Engineer: The target is a eukaryotic cytochrome b5 heme-binding domain-containing protein: MSKVHSWEEVAKHNTEKDCWVVVDGKVYDVTSFLPEHPGGKKVVITQSGKDATEKFHSLHGPEVLKEYGPKLHVGNVEPKSKL

The starting design is a 67-residue minibinder: QSNGGESVAEKRFKLALTLMTIQILREMIQELRNDGNADPDEIRELERQFERSVREAEEIIREIAQQ

What does the site look like?

Analyst: Binder helix 1 lies across a largely hydrophobic surface that includes target F33, V43, V44, F56, V64 and Y68. Binder K14 and E27 form salt bridges with target E36 and K55, while helix 2 meets the target loop around H37. All structures and binding effects here come from computation, not measurement.

Engineer: The best design so far is our reference. In helix 1, binder A16 rests against target F56 and H60. I claim A16H is predicted to bind better. Agree or disagree?

Analyst: Disagree; it is predicted to bind worse. No reliable pose emerges, perhaps because histidine needs more room than this spot offers.

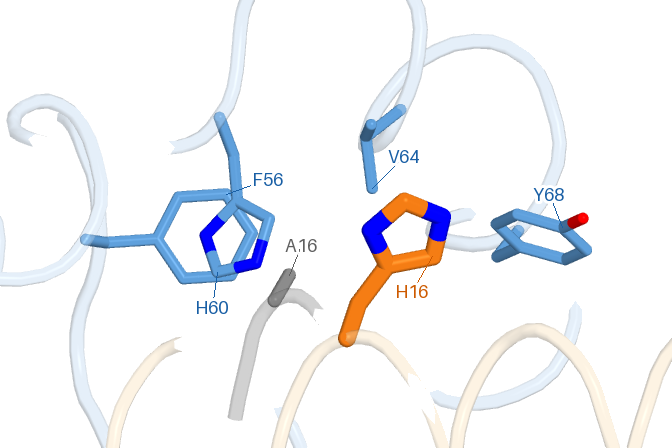
A16H, with the old side chain gray, the new one orange, and target F56, H60, V64 and Y68 blue. Only one of the repeated predictions is pictured each time, with dashes for its possible hydrogen bonds; only those that persist from model to model count as bonds in the text.

Engineer: Binder F13, in helix 1, touches target V30, F33, V64, Y68 and L72. Would F13S be expected to hold the target more firmly?

Analyst: No, less firmly, and its modelled placement is uncertain. Small, polar serine probably leaves this hydrophobic pocket unfilled.

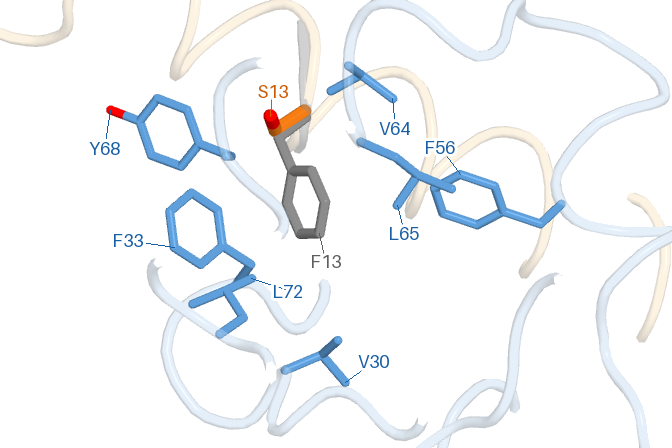
F13S laid onto the earlier pose, near target F33, V64 and Y68.

Engineer: Binder N3 sits in a loop with no lasting target contact. Which way does predicted affinity move with N3L?

Analyst: It stays about level. Leucine finds no regular partner either, so N3 remains.

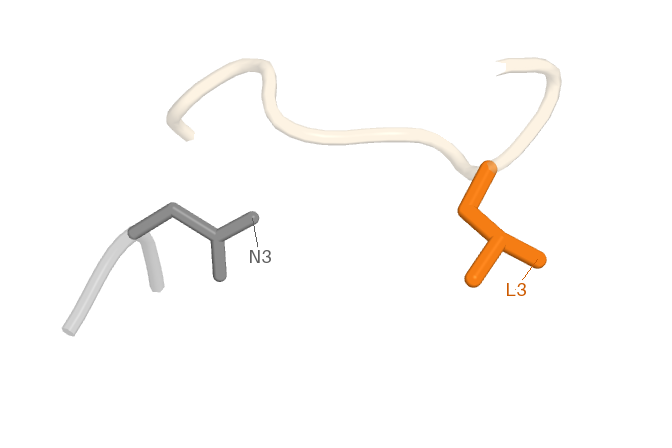
N3L, with the old binder laid onto the new pose and no target residue close enough to draw.

Engineer: Back to binder F13 in its hydrophobic pocket. Is F13M a help, a hindrance or neither?

Analyst: A predicted help, and this mutant becomes the reference. Methionine keeps target F33, V64, Y68 and L72 but loses V30, while binder E56 gains packing against target E36. A flexible nonpolar chain may fit more comfortably than a rigid ring.

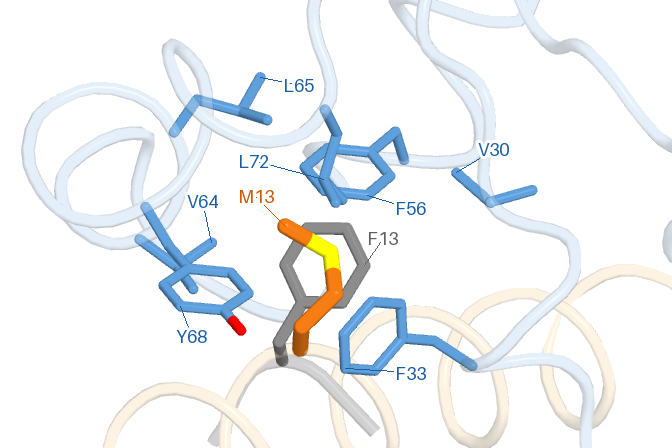
F13M among target V30, F33, V64, Y68 and L72.

Engineer: Binder L19, in helix 1, lies against target L59 and H60. I claim L19M is the better binder. Do you agree?

Analyst: No, predicted binding is about equal, so the reference stands. Methionine touches only target L59 and seems to offer nothing beyond leucine.

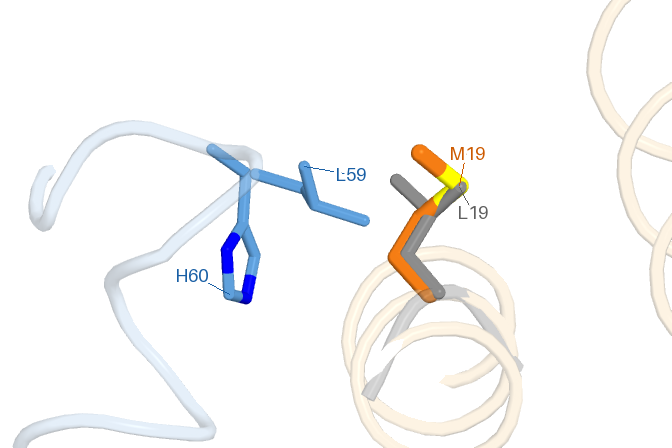
L19M beside target L59 and H60.

Engineer: Binder M20, in helix 1, nestles among target V44, K55 and F56. Would M20E give a firmer hold?

Analyst: No, a far weaker predicted hold, with no dependable pose. Burying a carboxylate in mostly nonpolar surroundings is probably too costly, even near a lysine.

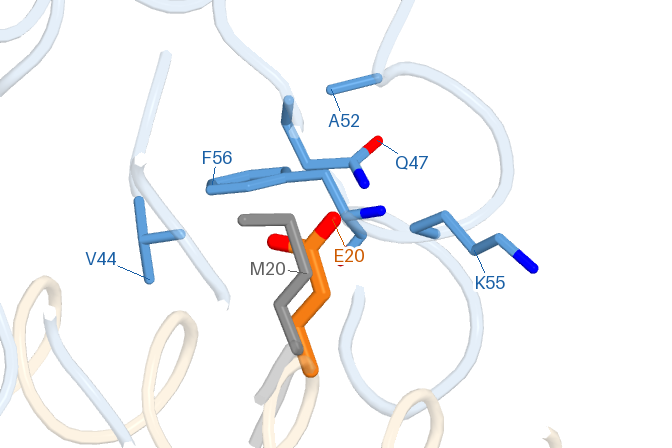
M20E laid onto the earlier pose, near target V44, K55 and F56.

Engineer: In helix 2, binder E56 touches target P35 and E36, hydrogen-bonding to the latter's backbone despite their like charges. Where does affinity go with E56W?

Analyst: Downward in the prediction, and the binding geometry is unresolved. Losing the backbone bond may outweigh any relief from repulsion.

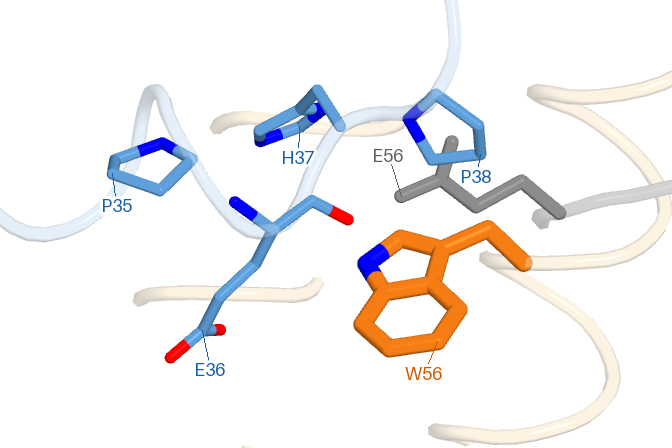
E56W beside target P35, E36, H37 and P38.

Engineer: Returning to binder M20, against target V44, K55 and F56, what is your verdict on M20F?

Analyst: Neither help nor hindrance to predicted binding, so methionine stays. Phenylalanine keeps those neighbors and adds target Q47 and A52. Taken with M20E, this suggests that nonpolar character matters more here than extra contacts.

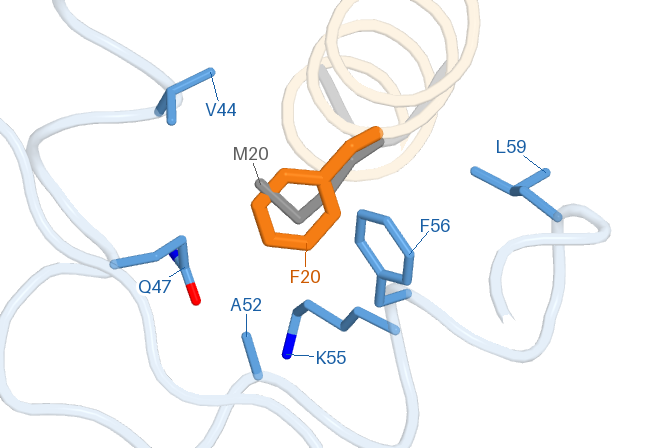
M20F among target V44, Q47, A52, K55 and F56.

Engineer: Binder E56 still bonds to the backbone of target E36. My claim is that E56F beats the reference. Agree or disagree?

Analyst: Disagree; computed binding is worse, without a trustworthy pose. Both aromatic replacements fail, which suggests this target loop prefers a hydrogen-bond acceptor to a bulky ring.

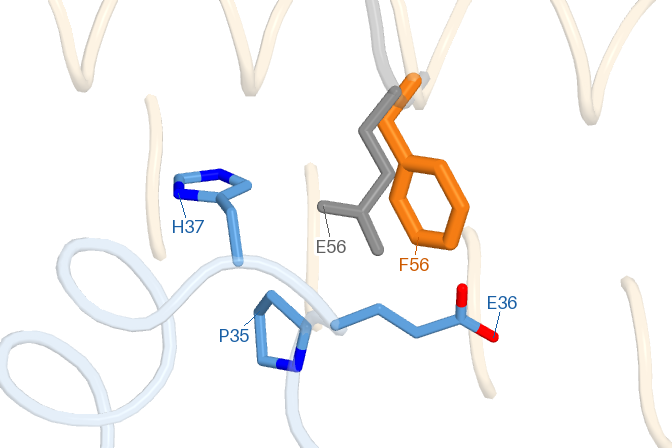
E56F beside target P35, E36 and H37.

Engineer: Binder L25, in helix 1, leans on target V43. Would L25Y grip more firmly?

Analyst: Yes, as modelled, and it becomes the reference. Tyrosine keeps target V43, lies against G39 and hydrogen-bonds to that glycine's backbone. Binder E56 gains a bond to the backbone of target H37, while binder A16 and L19 lose touch with target H60. The added bonds plausibly outweigh those losses.

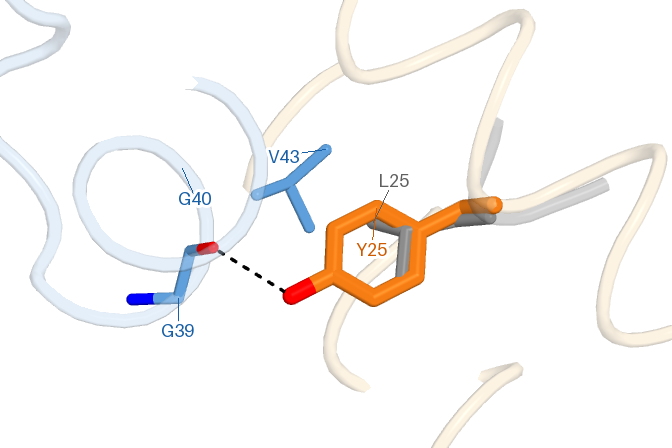
L25Y near target G39, G40 and V43.

Engineer: Next door, binder I24 contacts target V43, Q47 and K55. Which direction does affinity take with I24M?

Analyst: Downward, by prediction. Methionine meets the same residues, so the contacts do not explain the drop.

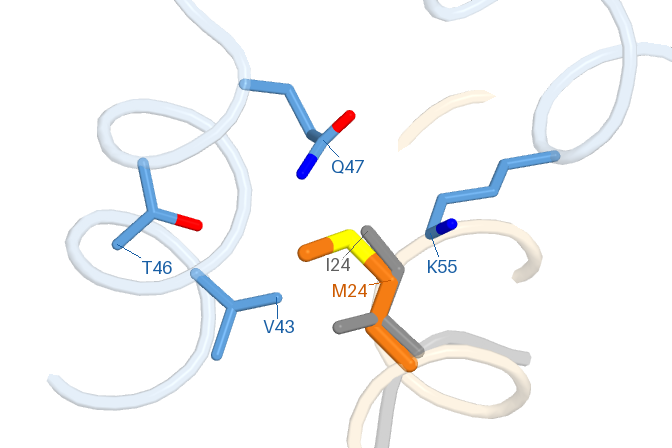
I24M near target V43, T46, Q47 and K55.

Engineer: Binder S53, in helix 2, hydrogen-bonds to target H37. Does S53N help, hinder or do neither?

Analyst: It greatly hinders predicted binding, leaving no clear docking arrangement. Asparagine can also hydrogen-bond, but may be too large to sit so near the histidine.

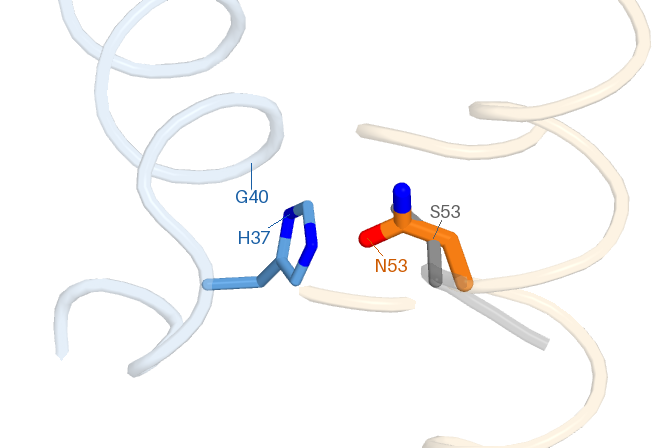
S53N beside target H37 and G40.

Engineer: Binder L17, in helix 1, sits against target V30, F33 and V44. Suppose I claim L17P binds better.

Analyst: I disagree; it is predicted to bind far worse and cannot be placed reliably. Proline probably disrupts the helix as well as removing leucine's hydrophobic packing.

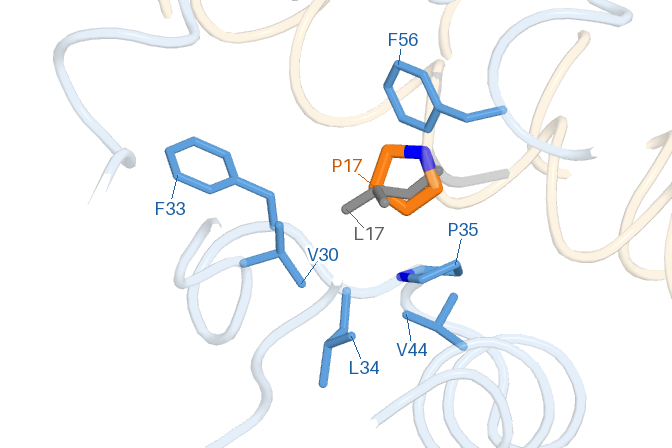
L17P laid onto the earlier pose, near target V30, F33 and V44.

Engineer: Binder E6, in a loop, has no consistent target partner. Would E6M tighten the hold?

Analyst: Yes, the computed hold is firmer, and the edit joins the reference. Methionine reaches target F33, likely extending the hydrophobic interface.

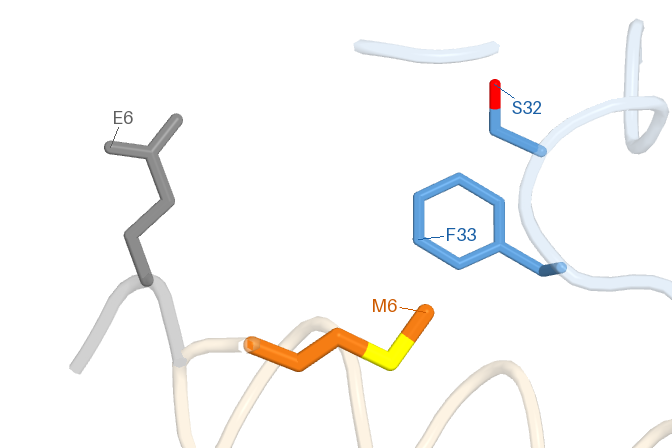
E6M near target S32 and F33, with the old binder laid onto the new pose.

Engineer: In this reference, binder L19 again touches both target L59 and H60. Which way does L19E move affinity?

Analyst: Upward in the prediction, so it is carried forward. Glutamate keeps both contacts and hydrogen-bonds to target H60. That bond, absent with leucine and methionine, may explain the gain.

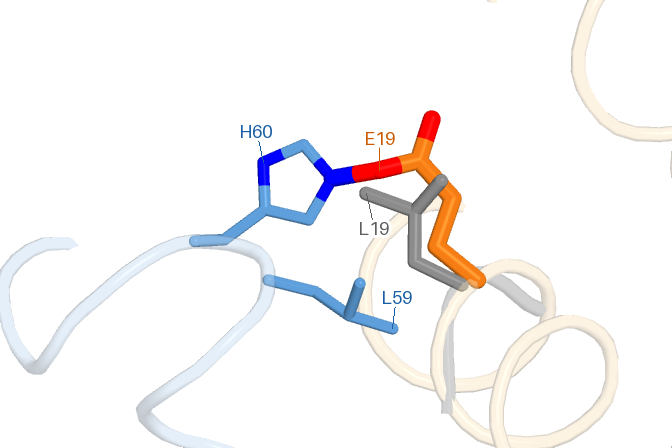
L19E beside target L59 and H60.

Engineer: Binder Q49, in helix 2, now only grazes target H37 and G39. Your verdict on Q49L?

Analyst: A predicted hindrance. Leucine just brushes target H37, and binder Y25 loses its packing against target G39. Glutamine may help support the tyrosine's position.

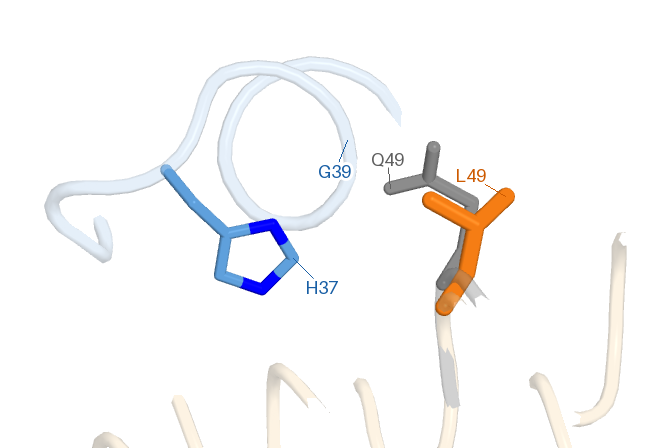
Q49L near target H37 and G39.

Engineer: Binder T21, in helix 1, touches target G40 and V43, while binder E42, in helix 2, has no persistent target contact. I claim T21A with E42R improves binding. Agreed?

Analyst: Agreed, it is predicted to bind better, and both edits enter the reference. Alanine touches only target G40, and arginine finds no stable target partner. A smaller side chain might allow a closer approach, or the charge reversal might help, but neither edit can be credited alone.

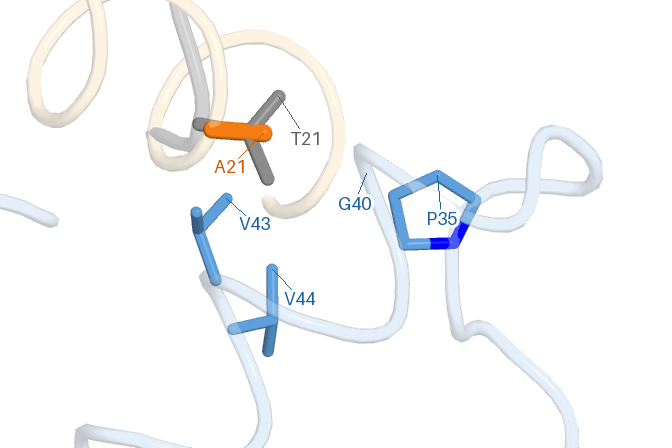
T21A near target P35, G40, V43 and V44.

Engineer: Binder M13 now contacts target F33, V64, L65, Y68 and L72. Would M13R hold on more firmly?

Analyst: No, far less firmly by prediction, with no credible pose. Arginine presumably forces a charge into a pocket where polar serine also fares poorly.

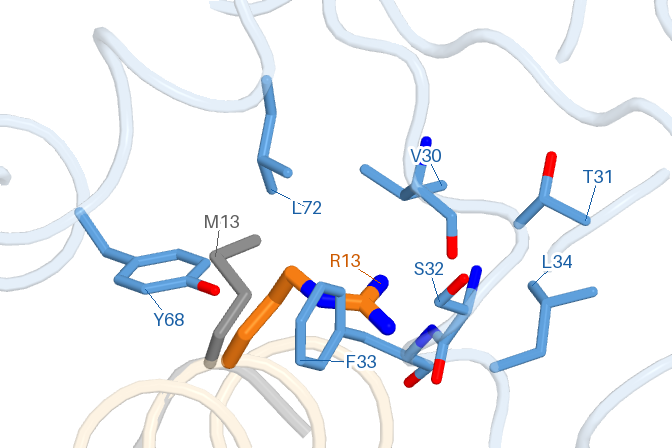
M13R laid onto the earlier pose, near target V30, F33, Y68 and L72.

Engineer: Binder A9, in helix 1, touches target Y68. Where does affinity move with A9K?

Analyst: Hardly anywhere, as computed, so alanine stays. Lysine also touches target Y68, and its charged tip may simply remain in water.

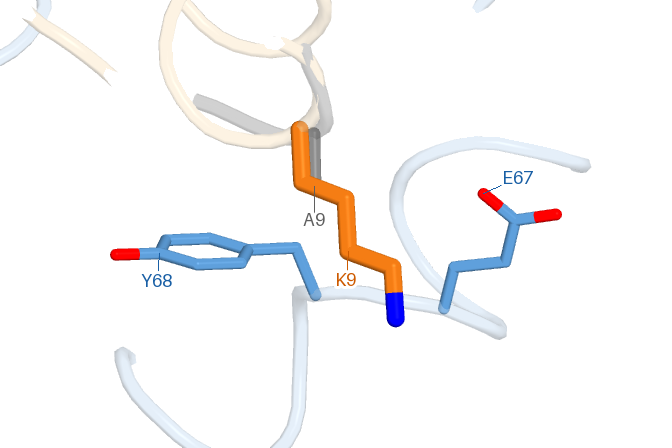
A9K beside target E67 and Y68.

Engineer: Which design is best overall?

Analyst: The one carrying E6M, F13M, L19E, T21A, L25Y and E42R. It is predicted to bind far better than the start, with a confidently modelled interface. Its sequence is: QSNGGMSVAEKRMKLALTEMAIQIYREMIQELRNDGNADPDRIRELERQFERSVREAEEIIREIAQQ

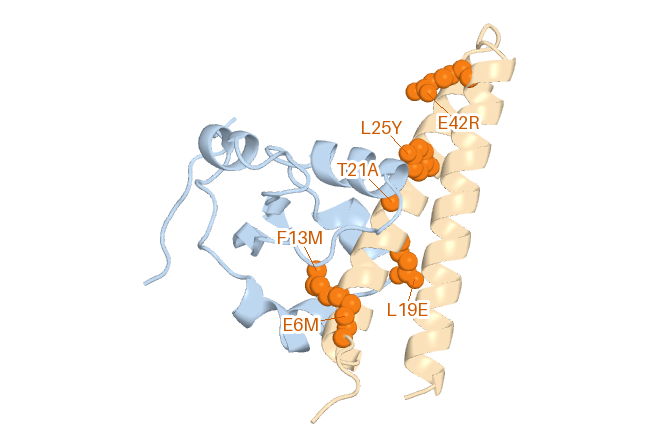
The whole final complex, with the target pale blue, the binder pale orange and side chains that differ from the start as orange spheres.

Engineer: What does this target want from a binder?

Analyst: The predictions favor a helix with a nonpolar face. On the binder, that means methionine at 13 in the pocket by target F33 and Y68, leucine at 17, methionine or phenylalanine at 20, and isoleucine rather than methionine at 24. Binder M6 extends the cover over target F33. Alanine suits binder position 16 and fits at 21, though the evidence there comes paired with E42R.

Around that core, they favor well-placed polar groups: binder E19 to target H60, binder Y25 to the backbone of target G39, and binder E56 to the backbone of target E36 and H37. The salt bridges from binder K14 and E27 persist, though no mutant probes them. Binder S53 and Q49 look worth keeping, even without steady contacts in the final model.

The predictions argue against serine or arginine at binder position 13, glutamate at 20, proline at 17, extra bulk at 16 or 53, and aromatic rings at 56.